# Reading a nanobody interface with an XRE-family regulator

The target is a transcriptional regulator with an XRE-family helix-turn-helix domain, from Spelaeicoccus albus: MRHPKIRERVAANIRARRIEAGLSQEQLAKLAGVERKTINRTEAIRTSPRIDVLGAIAEALNSSVEDLIRAD

The starting binder is a nanobody (VHH): QVQLVESGGGLVQPGGSLRLSCAASRSLDSFLVMGWYRQAPGKERESVASHFSNGSTDYADSVKGRFTISRDNAKNTVYLQMNSLKPEDTAVYYCTTFERGRRPASWGQGTQVTVSS

Backbone model:
Amino acid sequence: MRHPKIRERVAANIRARRIEAGLSQEQLAKLAGVERKTINRTEAIRTSPRIDVLGAIAEALNSSVEDLIRAD
Amino acid sequence: QVQLVESGGGLVQPGGSLRLSCAASRSLDSFLVMGWYRQAPGKERESVASHFSNGSTDYADSVKGRFTISRDNAKNTVYLQMNSLKPEDTAVYYCTTFERGRRPASWGQGTQVTVSS
Repeated sequence: MRHPKIRERVAANIRARRIEAGLSQEQLAKLAGVERKTINRTEAIRTSPRIDVLGAIAEALNSSVEDLIRAD
Repeated sequence: QVQLVESGGGLVQPGGSLRLSCAASRSLDSFLVMGWYRQAPGKERESVASHFSNGSTDYADSVKGRFTISRDNAKNTVYLQMNSLKPEDTAVYYCTTFERGRRPASWGQGTQVTVSS
């Protein structure tokens, strides 16, 4: 896995925002227009989402790609 | 900030029914998701039912066919109709909303549902 720290950071940021929003992984997937497994694998650091998928997740979370990528 | 007030919980026998209500302090039009979570003693909080702004709904597998989420926009209220209740449904039930452009989600204080003979 190249760049494991950025994948870990994105996973942690998505999970934190999702919990703050009171959303299950399935609910977030529905809002973002992606499959539930996409959310699950991204949060589990099993995949690196494409930039457009990350954008959809960010919008669903009332957030931004910048917020999901940046360090705490 | 939206205020959420749950009501309708109580003690009911197995096989019985209850209807939970969640009154919001403002119009439901801006809510992306409105839903119900529950938490039993010693367990993690779990999603039970969700109503999305596009009209679609989603349910936990354990409640499909028994629970129905609905909303009344005129009353700013979301309902959870719970039929064929089982002891496993015993929990505190929380109403939640996630509103467009706002973070975090809003949560009610919860209402106790107890299913016992």

Residues are numbered sequentially along each chain, not by an antibody scheme. The target's site comprises helical residues Arg17, Glu20, Ala21, Glu26, Gln27, Lys30, Leu31, Ala60 and Leu61, with loop residues Gly22, Leu23, Ser24 and Asn62. At the outset, the binder's CDR1 meets Leu23 and Leu31, its CDR2 and framework Tyr37 gather around Gln27, and its CDR3 runs past Asn62, Ala21 and Glu20.

All structures and binding effects here are inferred by computation, not observed in experiments. Each mutant is built on, and compared with, the best binder so far, called the incumbent.

## 1. Asp58Glu

Assuming the binder acquires Asp58Glu, the complex is predicted to be about as stable as before. Asp58, in CDR2, sits near the target's Glu26, and glutamate lengthens the side chain while keeping that like-charge pairing. The mutant has no reliable pose to inspect, and the starting design remains the incumbent.

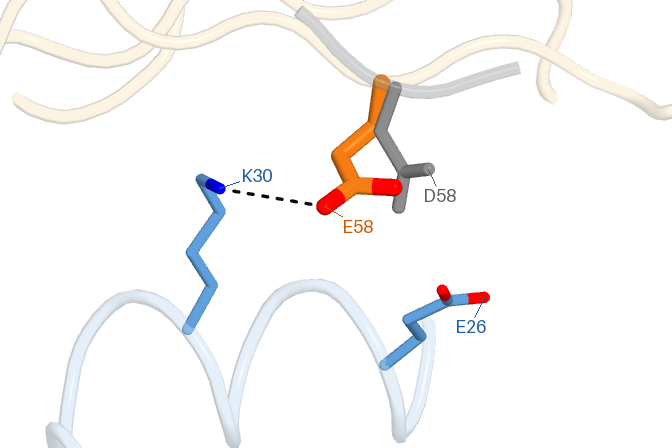
Asp58Glu beside Glu26 and Lys30, with the old side chain gray, the new one orange and target residues blue. These views use one predicted model apiece and draw its polar contacts as dashes; the text counts only contacts that most of the models share.

## 2. Ser50Asn/Gly101Glu

In predicted binding, Ser50Asn/Gly101Glu is a step backward. CDR2's Ser50 hydrogen-bonds to the target's Gln27, while CDR3's Gly101 bonds to the target's Asn62 through its backbone. Asparagine may crowd the first contact, or glutamate may restrict the loop at the second. The mutant's placement is uncertain, and neither substitution is kept.

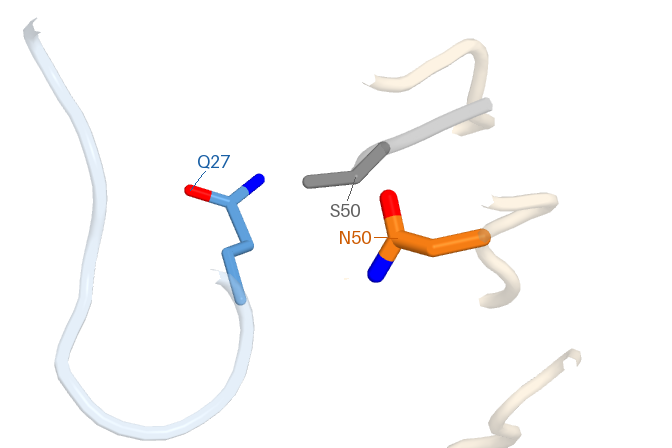
Ser50Asn beside the target's Gln27.

## 3. Leu32Lys/Arg102Tyr

Compared with the incumbent, Leu32Lys/Arg102Tyr produces tighter modelled binding. CDR1's Leu32 only grazes the target's Leu31 and Asn62, whereas lysine's long, amine-tipped chain hydrogen-bonds to Asn62 and the backbone of Glu59 and Ala60. In CDR3, Tyr102 preserves arginine's backbone bond to Asn62.

Elsewhere, the binder's Arg103 gains a salt bridge to the target's Asp67, and Gly101 loses its bond to Asn62. Lysine's new bonds are a plausible explanation, though its effect is not isolated. Both substitutions carry forward.

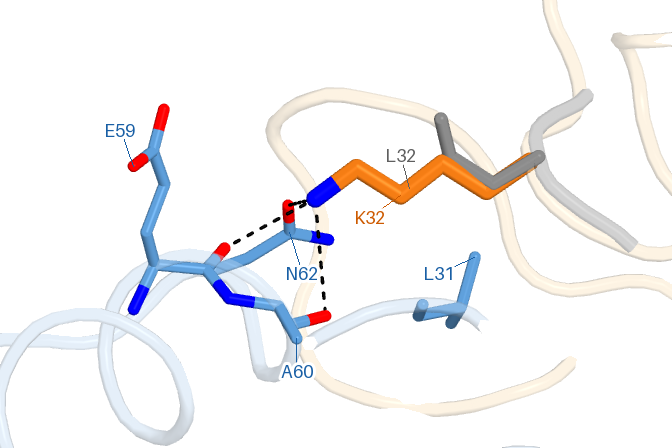
Leu32Lys among the target's Leu31, Glu59, Ala60 and Asn62.

## 4. Tyr102Leu/Arg103Leu/Ala105Met

The Tyr102Leu/Arg103Leu/Ala105Met mutant's predicted affinity appears lower than the incumbent's. Leucine at 103 removes a positive charge near the target's Arg17, but cannot bridge to Asp67. The other two CDR3 positions make backbone bonds, 102 to the target's Asn62 and 105 to its Glu20, and methionine adds bulk where alanine rests against Ala21. With no dependable pose, the cause stays open, and the incumbent stands.

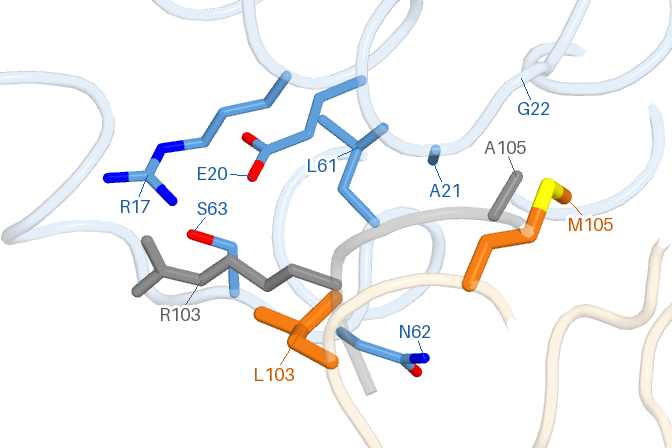
Arg103Leu and Ala105Met near the target's Arg17, Glu20, Ala21 and Asn62.

## 5. Phe52Val/Gly101Ser

Computationally, the binder carrying Phe52Val/Gly101Ser binds less favorably than the incumbent. CDR2's Phe52 lies across the target's Gln27, Lys30 and Leu31, a span that valine is probably too short to cover. Gly101 now only brushes the target's Asn62, though serine could still alter the loop's shape. No pose is clearly established, and the pair is dropped.

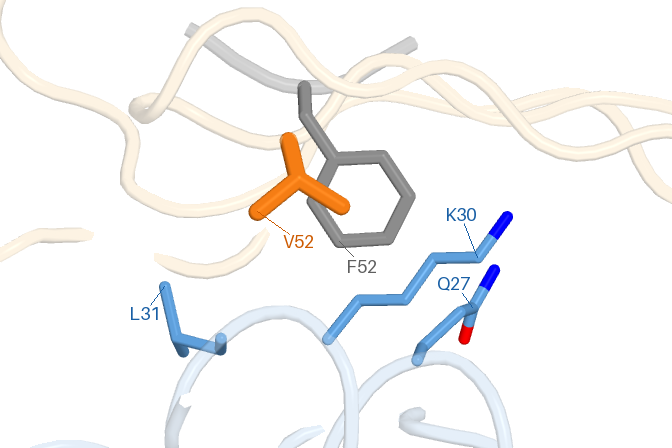
Phe52Val opposite the target's Gln27, Lys30 and Leu31.

## 6. Tyr102Gln/Ala105Tyr

Here is the prediction for Tyr102Gln/Ala105Tyr: it binds much worse. Glutamine could in principle retain the backbone bond to the target's Asn62. Tyrosine at 105, however, puts a large ring where the binder's backbone meets that of the target's Glu20. Crowding is a reasonable guess, but there is no trustworthy pose to check, and the incumbent stays.

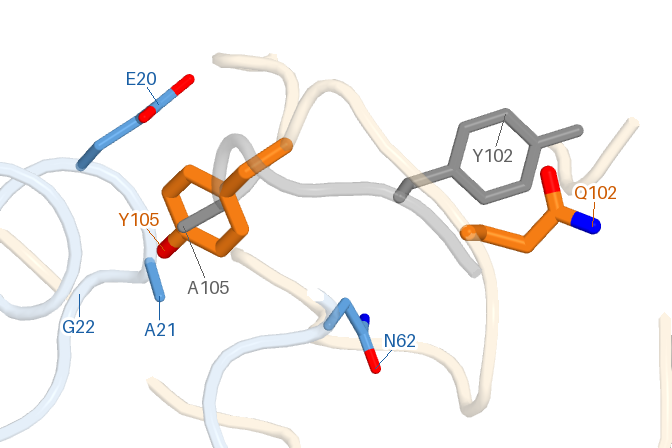
Ala105Tyr and Tyr102Gln near the target's Glu20, Ala21, Gly22 and Asn62.

## 7. Ala105Gly

If the binder takes on Ala105Gly, the complex is expected to be far less stable. Glycine removes the methyl group resting on the target's Ala21 and frees the backbone that bonds to Glu20. Either effect could matter in this particular loop sequence, although the mutant's pose is unresolved. Ala105 is retained.

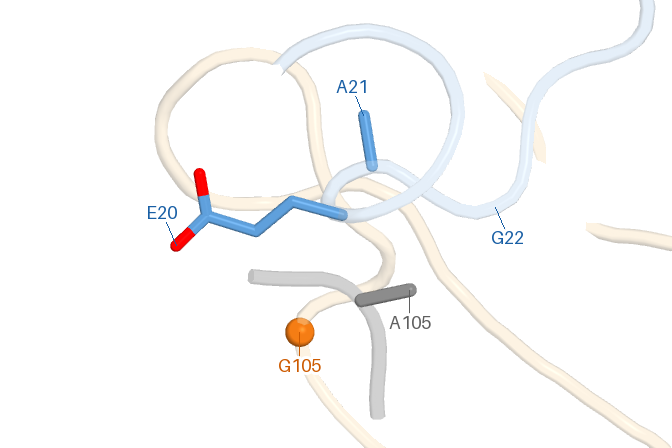
Ala105Gly, overlaid on the earlier design's pose, beside the target's Glu20, Ala21 and Gly22.

## 8. Lys32Met

For predicted binding, Lys32Met is a setback. Methionine has a similar reach but lacks the amine that bonds to the target's Glu59, Ala60 and Asn62. No reliable pose emerges, yet this lone substitution suggests that those bonds help the present incumbent, which keeps its lysine.

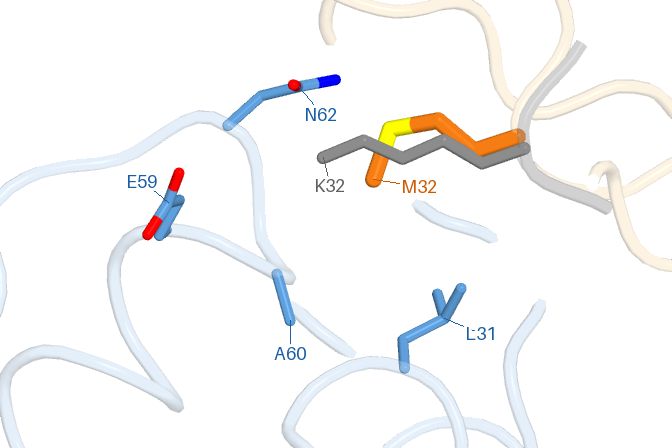
Lys32Met facing the target's Leu31, Glu59, Ala60 and Asn62.

## 9. Phe52Gln/Phe98Glu/Arg103Ala

Against the incumbent, Phe52Gln/Phe98Glu/Arg103Ala gives much looser computed binding. CDR3's Phe98 sits on the target's Ala21, Leu23, Leu31, Leu61 and Asn62, a largely hydrophobic patch where glutamate's charge would be costly to bury. The mutant also gives up the ring at 52 and the salt bridge from 103. It has no convincing pose, blame cannot be divided, and it is set aside.

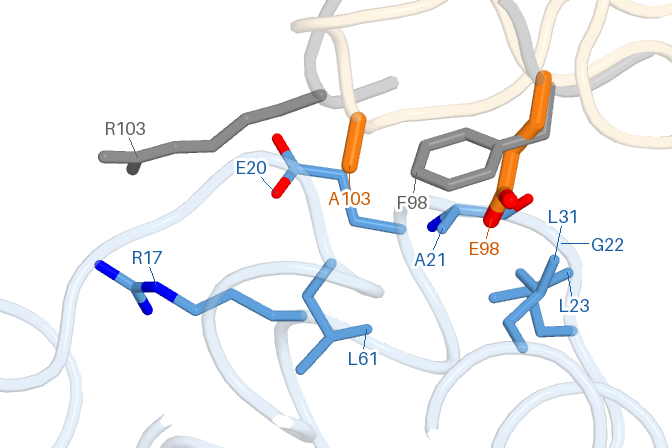
Phe98Glu and Arg103Ala, overlaid on the earlier design's pose, near the target's Arg17, Glu20, Ala21, Leu23, Leu31 and Leu61.

## 10. Phe52Tyr/Asp58Glu

The modelled affinity of Phe52Tyr/Asp58Glu appears higher than the incumbent's. Tyrosine keeps the ring against the target's Gln27, Lys30 and Leu31, adding a hydroxyl that may suit this partly polar surface. Glu58 still neighbors the like-charged Glu26, and the binder's Ser56 gains a hydrogen bond to Lys30.

Asp58Glu alone makes little difference in mutant 1, which hints at a role for tyrosine, but that background differs. Both substitutions join the incumbent.

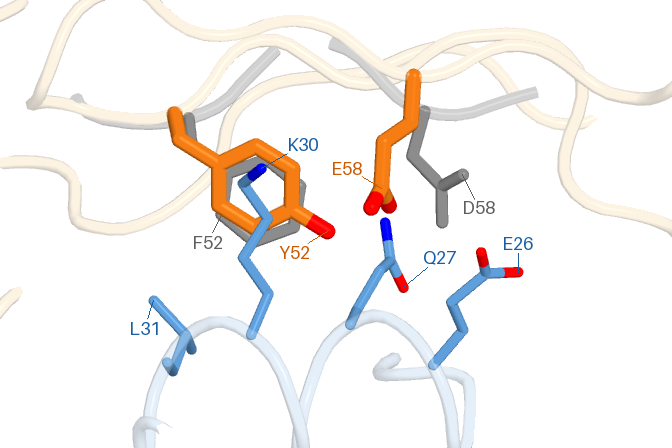
Phe52Tyr and Asp58Glu beside the target's Glu26, Gln27, Lys30 and Leu31.

## 11. Lys32Met/Phe98Tyr/Tyr102Arg

In the computation, Lys32Met/Phe98Tyr/Tyr102Arg binds far less favorably than the incumbent. Methionine forfeits lysine's hydrogen bonds, and tyrosine at 98 brings a hydroxyl to the patch around the target's Leu23 and Leu61, where it may lack a partner. Arginine at 102 restores the starting residue. The pose is too uncertain to separate these effects, and the incumbent is unchanged.

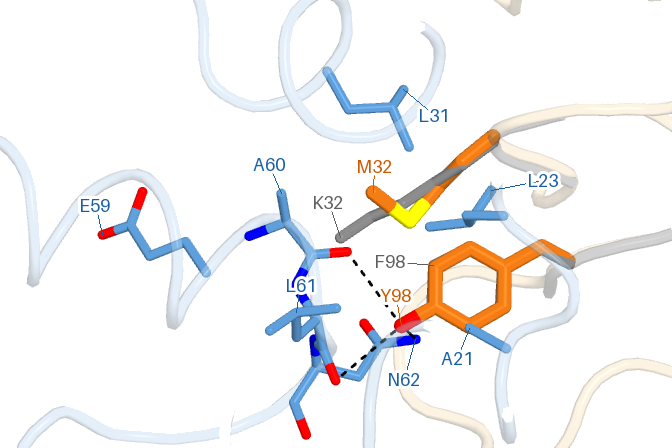
Phe98Tyr and Lys32Met near the target's Ala21, Leu23, Leu31, Ala60, Leu61 and Asn62.

## 12. Lys32Met/Tyr102Arg/Ala105Gly

The forecast for Lys32Met/Tyr102Arg/Ala105Gly is that it binds better. Met32 trades lysine's bonds for light contact with the target's Leu31, Ala60 and Asn62. Arg102 keeps the backbone bond to Asn62, and Gly105 keeps the one to Glu20 while giving up packing on Ala21.

The surrounding interface adjusts. The binder's Tyr37 gains a bond to the target's Ser24 backbone, Arg103 settles against Asn62, and Pro104 against Glu20. Meanwhile, Ser56 loses its bond to Lys30, Phe98 its packing on Leu31, and Arg103 its bridge to Asp67.

These exchanges do not clearly explain the gain. Lys32Met and Ala105Gly each lose when made alone in an earlier incumbent, so their effects seem to depend on the surrounding sequence. All three substitutions carry forward.

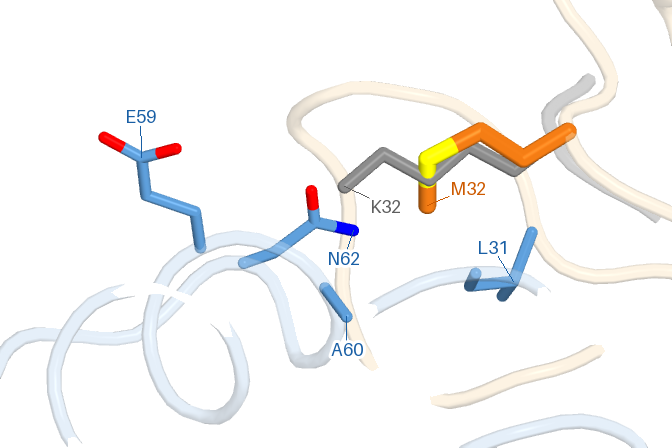
Lys32Met beside the target's Leu31, Glu59, Ala60 and Asn62.

## 13. Pro104Ala

Assuming the binder acquires Pro104Ala, the modelled complex is more stable. Proline packs against the target's Glu20, whereas alanine only skims Glu20 and Ala21. The binder's Arg103 shifts its packing from Asn62 to Glu20, and Met32 settles onto the target's Ala60. Removing proline's backbone constraint may let neighboring residues fit better. Here the gain belongs to a single substitution, which is kept.

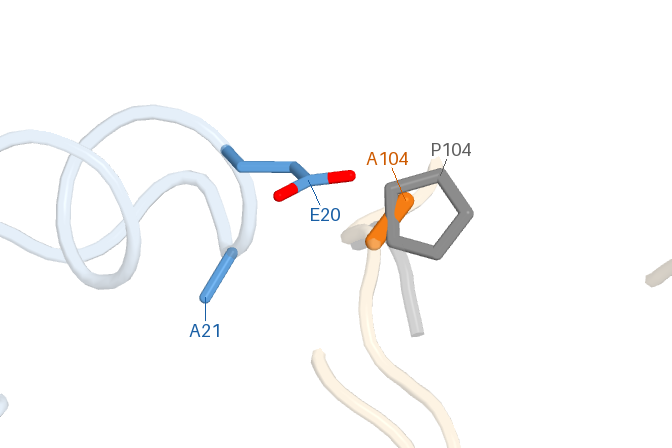
Pro104Ala beside the target's Glu20 and Ala21.

## 14. Phe98Ser/Arg102Leu/Ala104Tyr

In predicted binding, Phe98Ser/Arg102Leu/Ala104Tyr is a large step backward. Serine is too small and polar to replace a ring lying on the target's Ala21, Leu23 and Leu61. Leucine could keep the backbone bond at 102, while tyrosine adds considerable bulk near the target's Glu20. Lost packing is a likely contributor, but no firm pose confirms it. The incumbent stands.

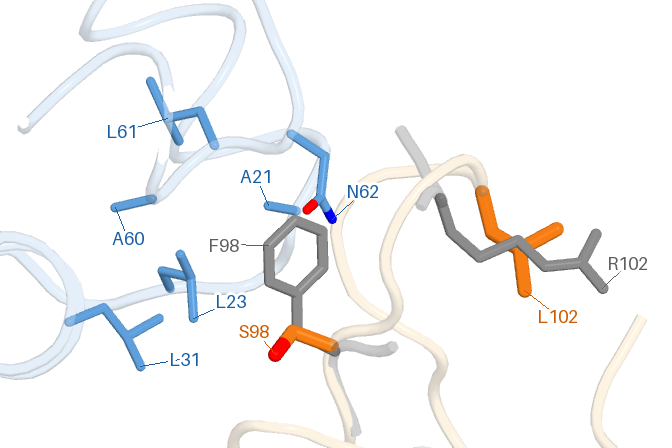
Phe98Ser and Arg102Leu, overlaid on the earlier design's pose, near the target's Ala21, Leu23, Leu61 and Asn62.

## 15. Tyr52Asn/Gly101Ala

Relative to the incumbent, Tyr52Asn/Gly101Ala produces much looser predicted binding. Asparagine lacks the broad face that covers the target's Gln27, Lys30 and Leu31. Gly101 again has its backbone bond to the target's Asn62 in this incumbent, and even a methyl group may disfavor the required loop shape. The mutant cannot be placed reliably and is discarded.

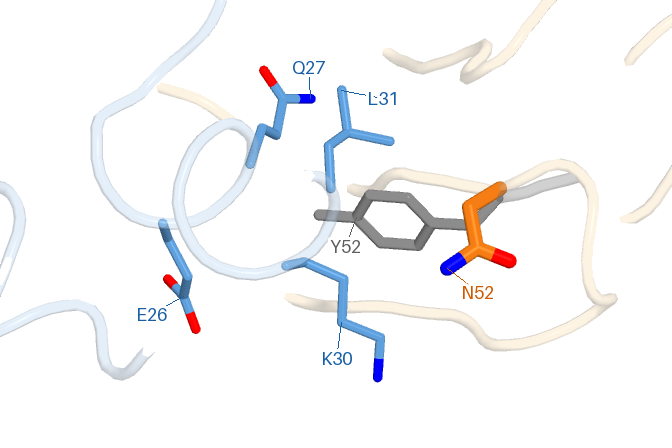
Tyr52Asn, overlaid on the earlier design's pose, beside the target's Glu26, Gln27, Lys30 and Leu31.

## 16. Phe98Gln/Gly105Arg

The expected affinity of Phe98Gln/Gly105Arg appears far lower than the incumbent's. Glutamine offers a polar amide to the target's hydrophobic patch, and arginine adds a long side chain where the binder's backbone approaches the target's Glu20. Either could be disruptive, and the pose remains undetermined. Neither is adopted.

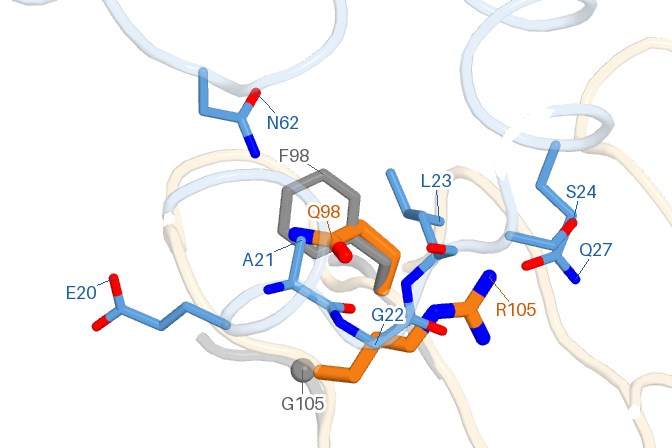
Phe98Gln and Gly105Arg, overlaid on the earlier design's pose, near the target's Glu20, Ala21, Leu23 and Asn62.

## 17. Glu99Asp/Gly101Gln

Computationally, Glu99Asp/Gly101Gln binds much less favorably than the incumbent. Asp99 preserves glutamate's backbone bond to the target's Asn62, but Gln101 loses glycine's and makes only glancing contact. The binder's Arg103 also stops packing on the target's Glu20. This pattern suggests that the loop needs glycine's conformational freedom, though aspartate may contribute. The incumbent stays.

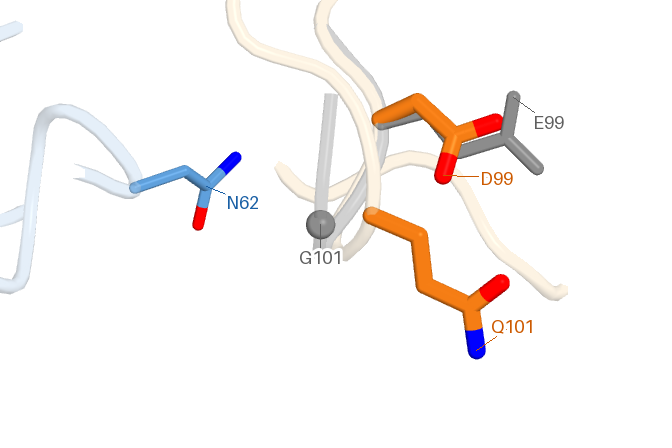
Glu99Asp and Gly101Gln beside the target's Asn62.

## 18. Tyr52Gly/Ala104Thr

As for Tyr52Gly/Ala104Thr, it is predicted to bind much worse, and the binder adopts a different pose. Position 52 leaves the target's Gln27, Lys30 and Leu31 to graze Ile19, while position 104 leaves Glu20 and Ala21 to graze Asp72. Removing the ring may release an anchor, although branched threonine could also disturb CDR3. Neither substitution is retained.

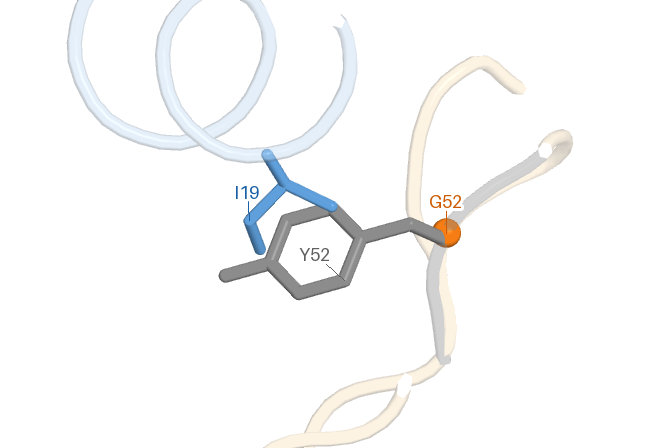
Tyr52Gly near the target's Ile19, with the old binder overlaid on the new pose.

## 19. Tyr52Phe/Phe98Val

With Tyr52Phe/Phe98Val in the binder, the complex is predicted to be far less stable. Phe52 keeps tyrosine's packing partners. Val98 still reaches the target's Ala21 and Leu23 but no longer Leu61 or Asn62, suggesting that hydrophobicity without sufficient size is not enough.

The binder's Glu58, Arg103 and Trp107 also lose packing on the target's Glu26, Glu20 and Gly22, respectively, while Arg103 regains its bridge to Asp67. The missing hydroxyl at 52 may share the blame. The incumbent is kept.

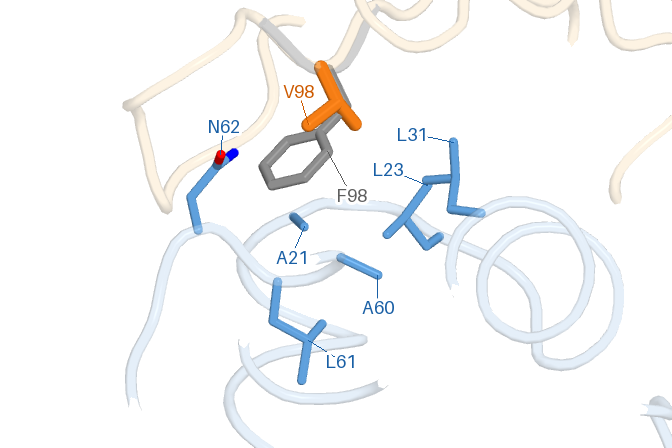
Phe98Val among the target's Ala21, Leu23, Leu31, Ala60, Leu61 and Asn62.

## The final design

The overall best is mutant 13: QVQLVESGGGLVQPGGSLRLSCAASRSLDSFMVMGWYRQAPGKERESVASHYSNGSTEYADSVKGRFTISRDNAKNTVYLQMNSLKPEDTAVYYCTTFERGRRAGSWGQGTQVTVSS

It differs from the start by Leu32Met/Phe52Tyr/Asp58Glu/Pro104Ala/Ala105Gly, with position 102 back at arginine. It is predicted to bind far better than the starting design, through a confidently modelled interface.

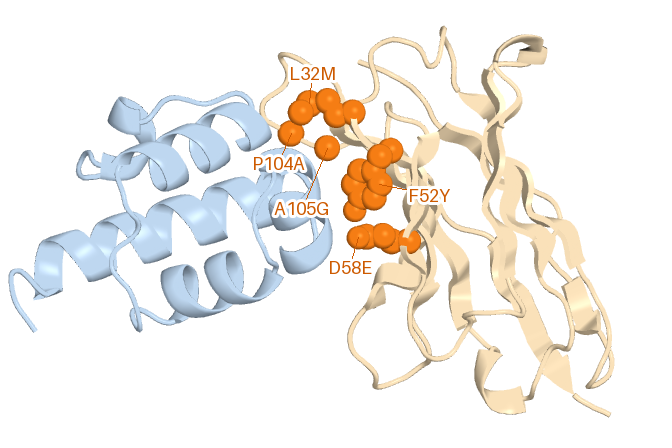
The whole final complex, with the target pale blue, the binder pale orange and side chains that differ from the start as orange spheres.

## What this target wants from a binder

The predictions favor two aromatic anchors: Phe98 on the target's Ala21, Leu23, Leu61 and Asn62, and tyrosine, or perhaps phenylalanine, at 52 across Gln27, Lys30 and Leu31. Every mutant replacing Phe98 or removing the ring at 52 fares worse, though always alongside other substitutions.

They also favor a CDR3 that presents its backbone, with binder positions 99, 101 and 102 bonding to the target's Asn62, and 105 to Glu20. Glycine at 101, alanine in place of proline at 104 and a small residue at 105 suit this arrangement. Arginine at 103 forms a salt bridge with Glu20 in the final model, despite the nearby Arg17.

Around these, the binder's Tyr37 and Ser50 hydrogen-bond to the target's Gln27, Tyr37 also bonds to the backbone of Gly22 and Ser24, and Trp107 rests on Gly22. Position 32 suits a long side chain, either lysine for hydrogen bonds or methionine for packing on Leu31 and Ala60, depending on context.

The predictions discourage small or polar replacements for Phe98, nonaromatic residues at 52, any side chain at 101, and bulk at 104 or 105. They also caution against judging a substitution apart from the sequence around it.